# Side-chain changes in a minibinder against a Nectriaceae hydrolase

The target is L-2-amino-thiazoline-4-carboxylic acid hydrolase from Nectriaceae.

Target sequence: MEEEAIKIMKELGDTKSSISRTVNYEFMAYMVAPYRVLKASGTSLPQIRRLLEDSLQRTLAWTSQLVREQLDSTPDAFKSLVQESKEKEQNFYVEPDFKLRRARDEPDSYRLEVHKCWYMDTLQRLDAREIGPSFCSFDRSWYDPIDPDRHGVKFTRPSTIAEGADRCRFNIDRVKKH

Starting binder: MSTSRRQYKKLARKLFEKAEDKGSPADERQLEIFEFAENFLDALIENEDISDEVIERMIRVFLRRLRRRQ

This is the structural model for those sequences.
Amino acid sequence: MEEEAIKIMKELGDTKSSISRTVNYEFMAYMVAPYRVLKASGTSLPQIRRLLEDSLQRTLAWTSQLVREQLDSTPDAFKSLVQESKEKEQNFYVEPDFKLRRARDEPDSYRLEVHKCWYMDTLQRLDAREIGPSFCSFDRSWYDPIDPDRHGVKFTRPSTIAEGADRCRFNIDRVKKH
Amino acid sequence: MSTSRRQYKKLARKLFEKAEDKGSPADERQLEIFEFAENFLDALIENEDISDEVIERMIRVFLRRLRRRQ
């Protein structure tokens, strides 16, 4: 059992990265280790993914509430979401770990593409690629709180690398409030 | 819920309460990671399809990680 954590750290090949990378590796370890234990016990992939996703959503419920409060309080939720995306693109999702493209950046429409994702690359190296969609459900914490009628903004994600596409596509659109 | 599963739930609760008390408020991601681990164990314990042996193994995995952060 002690060997499992050490094994994951060796497989990642990084013991002294930046603080941001260190926290990312620890998060991956806390998702991959349960996956390995459950898979070795014969637990089905759908059940493993359900357990991971339910636990992640439960954990992020308070974060989702904070996002909802921000959306409720801003005069322009579309602009707020795009600004937060751009800040994360600049400060967190940086090369060489991530490769991004702003395919559209207009007053009523924002299109962000992710061409390289460190999380999916890391799951592949850990032989845990099949839980990639469960990991991507982390993003529900910020998009589930969006109510198009209330906030005047709509989010869609028609494709992800985790589900086999060549890029993730993040779409934010201004829509009419009701 | 079986007697063993109630004991697992009490143990998990005590372990993560200790870790949360010692955690720094400045590391919100670390607190989320610990909360995820606790929520995962709760879901496992409540699932009748998961054997006690798997639950015990999972508890030991998370316990080792918590102890190393001391």

All structures and binding outcomes here are computed predictions, not measurements.

## Trial 1: A37K, R57A, M58S, R64H

The parent, meaning the best design so far, is initially the starting binder. Its A37 touches target Y30, R57 target M1 and V37, M58 target P34, V37 and L38, and R64 target M1 and E2.

These changes raise a flag for a large predicted affinity loss. No reliable bound arrangement emerges, so contacts cannot explain it. Lysine may crowd target Y30, and serine may leave a hydrophobic patch uncovered.

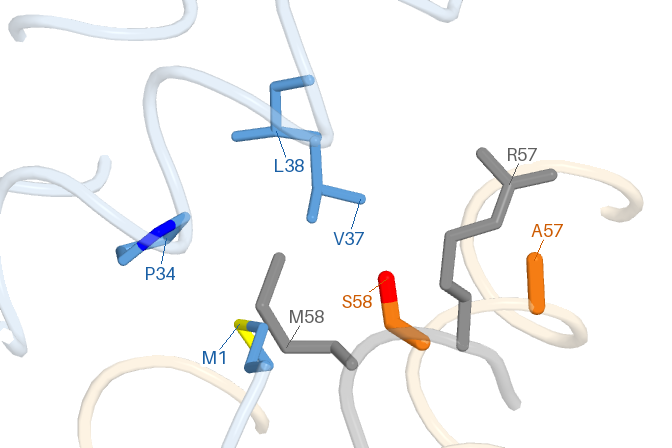
M58S and R57A beside target M1, P34, V37 and L38, with old side chains gray, new ones orange and target residues blue. Dashes in these pictures mark polar contacts in a single prediction; the discussion ignores those that don't recur across predictions.

## Trial 2: E32M, F36L, L44F, N47S

Binder E32 hydrogen-bonds to target T63, and F36 nestles among target M31, S55, L56 and T59. Binder L44 meets target L51, while N47 grazes target Q47 and L51.

The substitutions sharply reduce predicted affinity. The complex is too uncertain to read, though reshaping two hydrophobic contacts could spoil the fit of the binder's second helix.

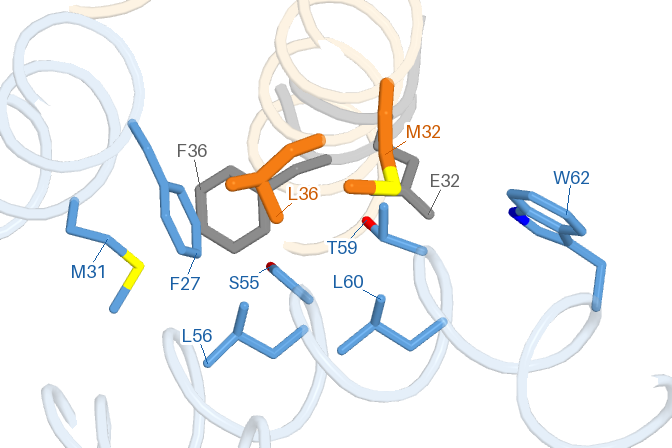
F36L and E32M near target F27, M31, L56 and T59.

## Trial 3: E35K, A37S, V61L, R65E

Binder A37 and R65 lean on target Y30. Binder E35 only brushes target T59 and W62, and V61 target M1, A33 and V37.

This variant is expected to bind less avidly than the parent. Binder L61 settles on target A33, and E65 reaches target A5 and hydrogen-bonds to Y30, but S37 hardly meets that ring. Weaker packing there may outweigh the gains.

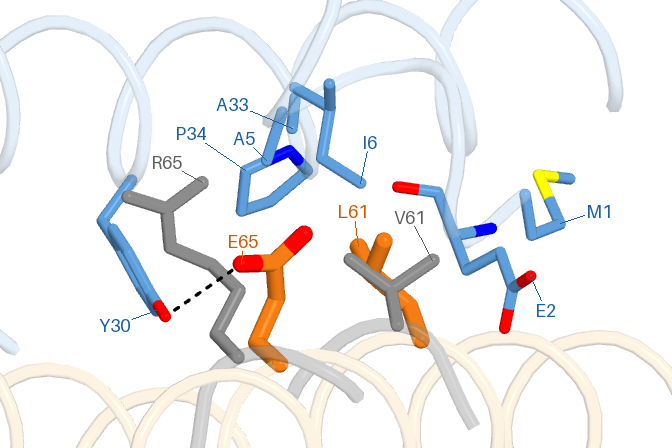
R65E and V61L near target A5, Y30 and A33.

## Trial 4: F36S

This change removes the ring lying against target M31, S55, L56 and T59.

Predicted binding with F36S worsens. Serine touches target T59 and forms a backbone hydrogen bond with S55, but abandons M31 and L56. Losing that hydrophobic burial probably costs more than new polar contacts repay.

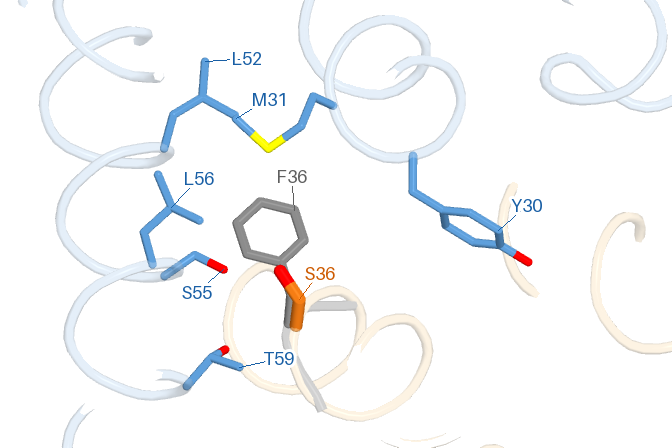
F36S among target M31, S55, L56 and T59.

## Trial 5: F62W

Binder F62, on the third helix, rests against target Y30 and P34.

Bottom line on F62W: predicted binding is essentially unaffected, and the parent stays. Tryptophan keeps both partners, although binder M58 loses target L38. Either ring seems able to cover this surface.

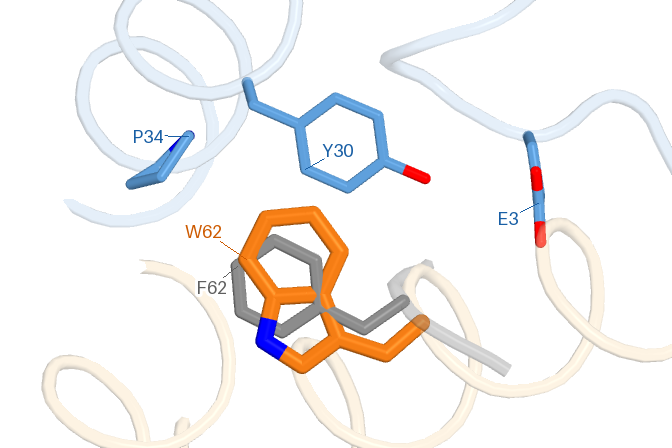
F62W beside target Y30 and P34.

## Trial 6: E32S, V61I, F62I, R68N

Binder E32 hydrogen-bonds to target T63, V61 skims target M1, A33 and V37, and F62 covers target Y30 and P34. Binder R68 forms a salt bridge with target E2 and touches I6.

The flag on this set is a predicted affinity loss. Binder I62 and N68 make no lasting contact, and S32 and I61 only faint ones. The shortened side chains probably cannot span the gap.

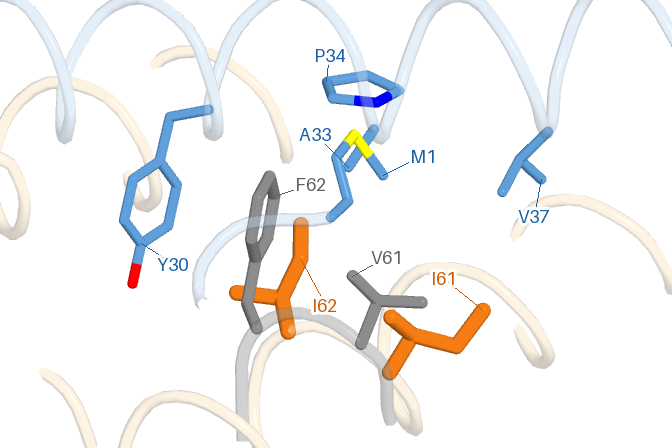
V61I and F62I near target Y30, P34 and V37.

## Trial 7: R65L

Binder R65, on the third helix, lies against target Y30.

The R65L substitution greatly enhances predicted affinity, and this variant becomes the parent. Leucine keeps target Y30 and adds A5, M9 and A29, while binder R69 now reaches target E26. This largely nonpolar pocket probably prefers leucine because burying arginine means stripping water from a charge.

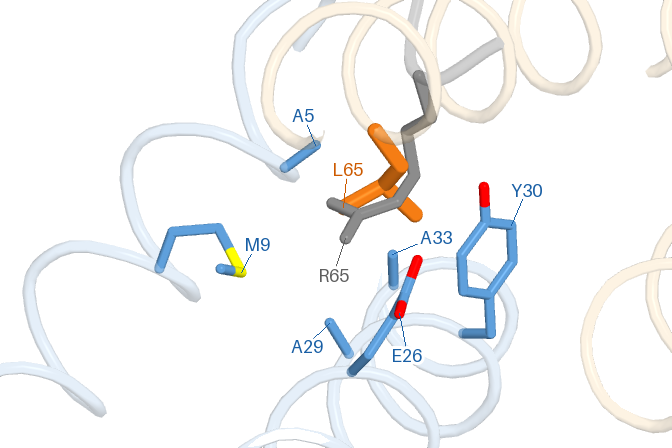
R65L among target A5, M9, A29 and Y30.

## Trial 8: Q30D, I33V, F40Y, L65F

Binder Q30 hydrogen-bonds to target E26, and I33 touches target E26, F27 and Y30. Binder F40 contacts target P34, L38, L51, L52 and S55, while L65 fills the pocket just described.

The variant is expected to bind less tightly than the parent. Binder D30 puts a negative charge near target E26, and Y40 loses target L38. Binder V33 and F65 keep their partners, so repulsion is a plausible, though unisolated, cause.

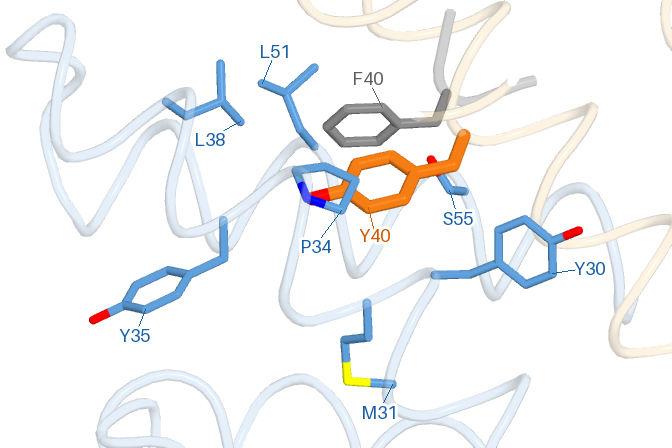
F40Y near target P34, L38, L51 and S55.

## Trial 9: E35D, L44D, R57K, F62Y

Binder E35 touches target T59, L44 target L38 and L51, R57 target V37, and F62 target Y30 and P34.

Computed binding with these changes worsens greatly. The binder cannot be placed with confidence. One suspect is L44D, which would push a charge against the target's leucines.

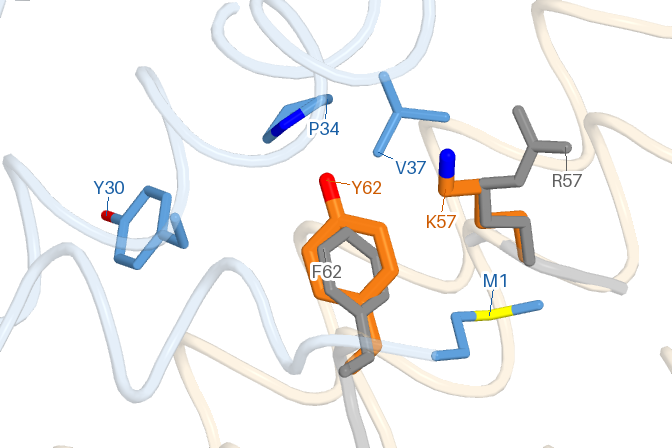
R57K and F62Y with target Y30, P34 and V37.

## Trial 10: A43L

Binder A43, on the second helix, scarcely reaches target L51 and S55.

The bottom line is about the same predicted binding, so A43L is not kept. Leucine extends to target D54, S55 and R58, but these polar neighbors probably offer little hydrophobic reward.

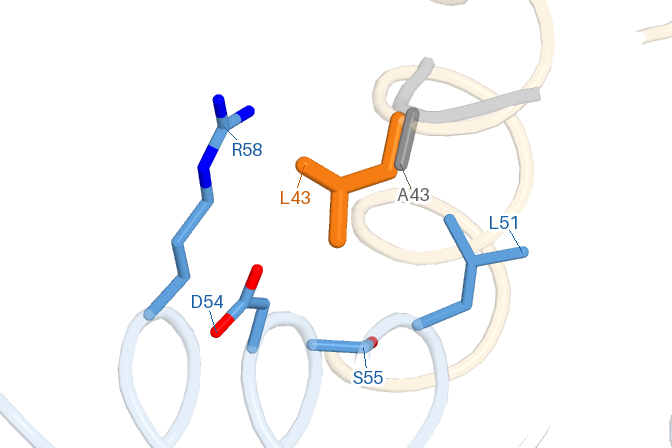
A43L beside target L51, D54, S55 and R58.

## Trial 11: Q30M, F40L, D42E, R64E

Binder Q30 hydrogen-bonds to target E26, and F40 sits in the patch around target P34 and L51. Binder D42 has no stable partner, and R64 touches target I6.

This set is flagged for a predicted affinity gain and becomes the parent. Binder E42 forms a salt bridge with target R58, plausibly thanks to its extra length, and E64 hydrogen-bonds to the backbone of target E4 and A5. Binder M30 rests on target E26. Together these may outweigh the smaller L40 losing target L38 and L52.

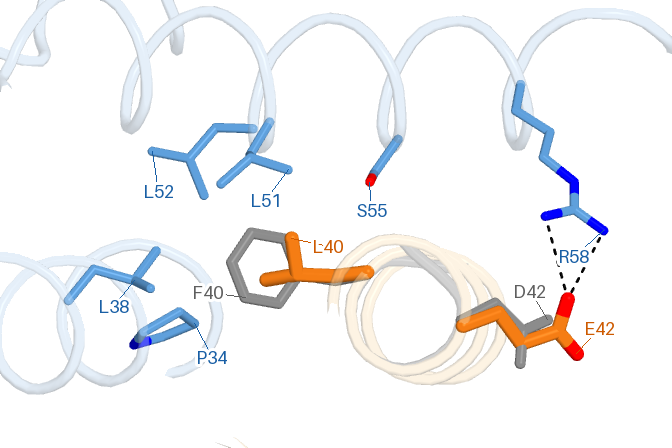
F40L and D42E near target P34, L51, S55 and R58.

## Trial 12: E32F, I50L, R57H, L66F

Binder E32 hydrogen-bonds to target T63. The others make glancing contacts: I50 with target L38, T43 and Q47, R57 with target M1 and V37, and L66 with target Y30.

The substitutions are roughly neutral for predicted affinity and are dropped. Binder F32 gains hydrophobic partners including target F27, L56, L60 and F138, and the other three pack more closely. Losses, including binder N39's hydrogen bond to target R58, may cancel the benefit.

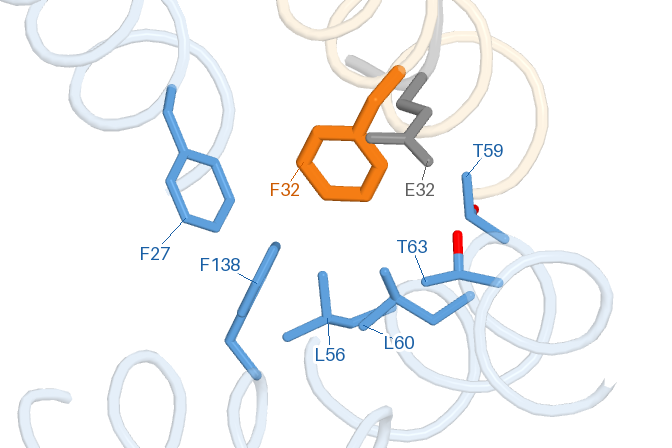
E32F among target F27, L56, L60, T63 and F138.

## Trial 13: R29E, E35D, I50Y, L63S

Binder R29 touches target V23, and E35 target T59. In a binder loop, I50 grazes target L38, T43 and Q47. Binder L63 has no consistent target contact.

This variant is expected to bind more avidly than the parent and replaces it. Binder D35 hydrogen-bonds to target T59, and Y50 lies against target L38. Binder E29 keeps target V23, while S63 stays unengaged. The new bond and loop packing may both contribute.

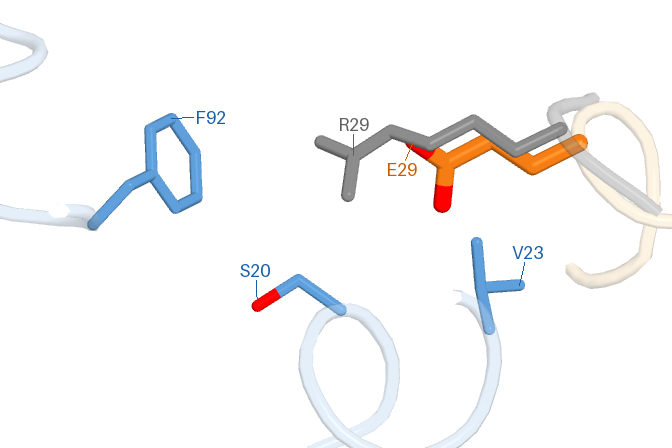
R29E near target S20, V23 and F92.

## Trial 14: A26G, F36N, M58L, R69W

Binder A26 is an unengaged loop residue, while F36 contacts target M31, L52, S55, L56 and T59. Binder M58 covers target P34, V37 and L38, and R69 pairs with target E26.

Predicted binding holds, and the parent stays. Binder N36 hydrogen-bonds to target S55, T59 and the L56 backbone. Binder L58 retains only target P34, and W69 leans on target E26. Asparagine's bonds may replace the ring's packing better than serine's did, though the accompanying changes blur the comparison.

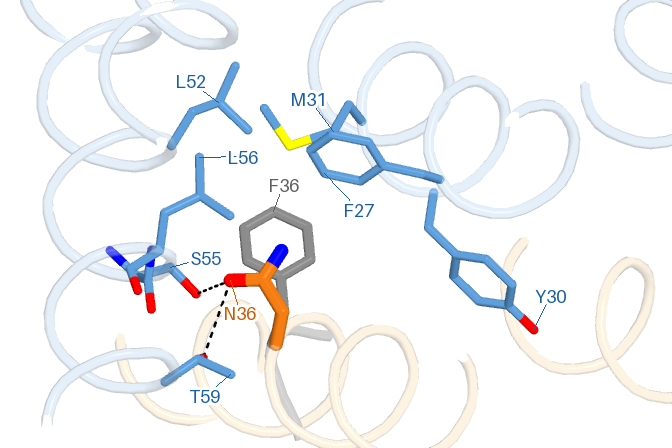
F36N among target M31, S55, L56 and T59.

## Trial 15: E29K, E42D, F62I, L65V

Binder E29 touches target V23, and E42 pairs with target R58. Binder F62 covers target Y30 and P34, and L65 target A5, A29 and Y30.

Bottom line on this set: poorer predicted binding. Binder K29 keeps target V23, but D42 loses the salt bridge, I62 loses target P34, and V65 loses target A5. Insufficient reach is the likely common thread.

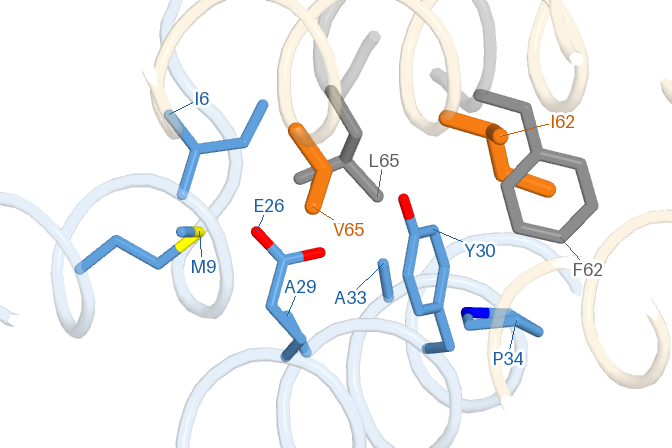
L65V and F62I near target A29, Y30 and P34.

## Trial 16: A43L

In the current parent, A43 makes only faint contact with target L51.

A43L is flagged as making little difference to predicted affinity and is not kept. Leucine again meets target D54, S55 and R58, while binder D35 loses target T59, suggesting an even trade.

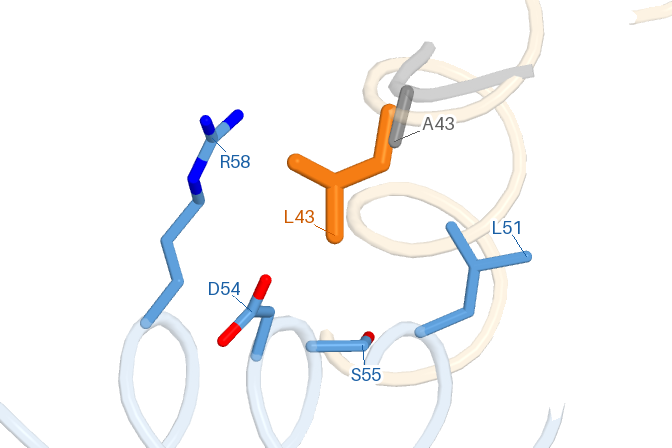
A43L with target L51, D54, S55 and R58.

## Trial 17: M30I, L44A, R60K, R68L

Binder M30 touches target V23 and E26, L44 meets target L51, and R60 has no regular partner. Binder R68 contacts target M9 and pairs with E26.

These substitutions are about neutral for predicted affinity, so the parent stands. Binder I30 keeps its partners, A44 nearly loses target L51, and K60 remains free. Binder L68 moves to target A5 and I6, where hydrophobic packing may offset the lost salt bridge.

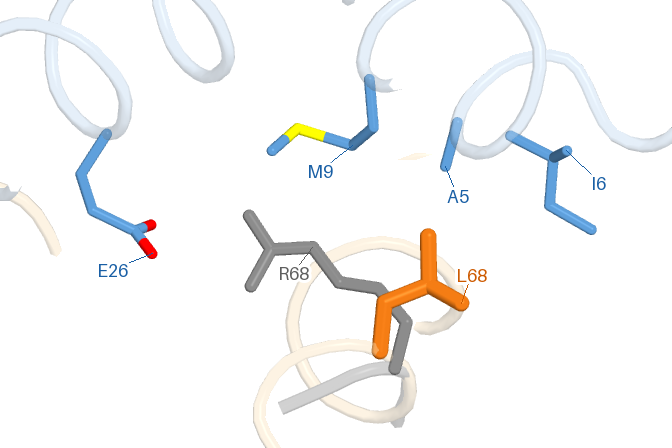
R68L near target A5, I6, M9 and E26.

## The final design

The best design comes from trial 13 and is predicted to bind far better than the start. It carries R29E, Q30M, E35D, F40L, D42E, I50Y, L63S, R64E and R65L.

Final binder: MSTSRRQYKKLARKLFEKAEDKGSPADEEMLEIFDFAENLLEALIENEDYSDEVIERMIRVFSELLRRRQ

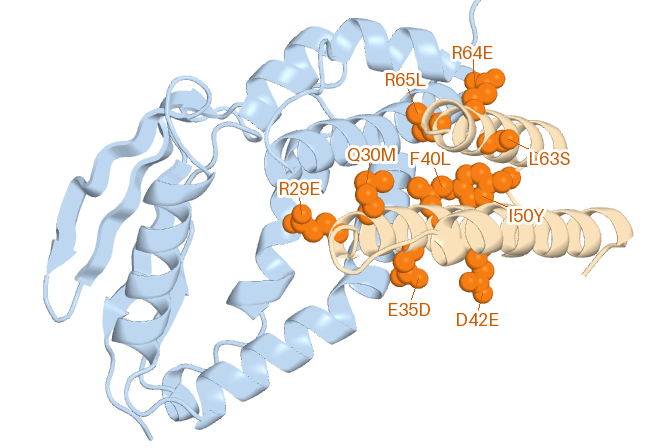
The final complex, with the target pale blue, the binder pale orange and changed side chains as orange spheres.

## What this target wants

The predictions favor hydrophobic coverage around target Y30 and P34. The clearest preference is leucine at binder position 65, against target A5, A29 and Y30. Phenylalanine or tryptophan suits binder position 62, and binder I33, A37, L40 and M58 complete the surface. At binder position 36, phenylalanine beats serine, although a well-bonded asparagine may substitute.

Grouped changes suggest further binder preferences: glutamate at 42 for target R58, glutamate at 64 for the target's E4 and A5 backbone, aspartate at 35 for target T59, and tyrosine at 50 for target L38.

Also on grouped evidence, the predictions disfavor aspartate facing target E26 or L51, lysine or serine at binder position 37, and shorter side chains at binder positions 42, 62 and 65. Extra contact alone, as with leucine at binder position 43, brings no predicted gain.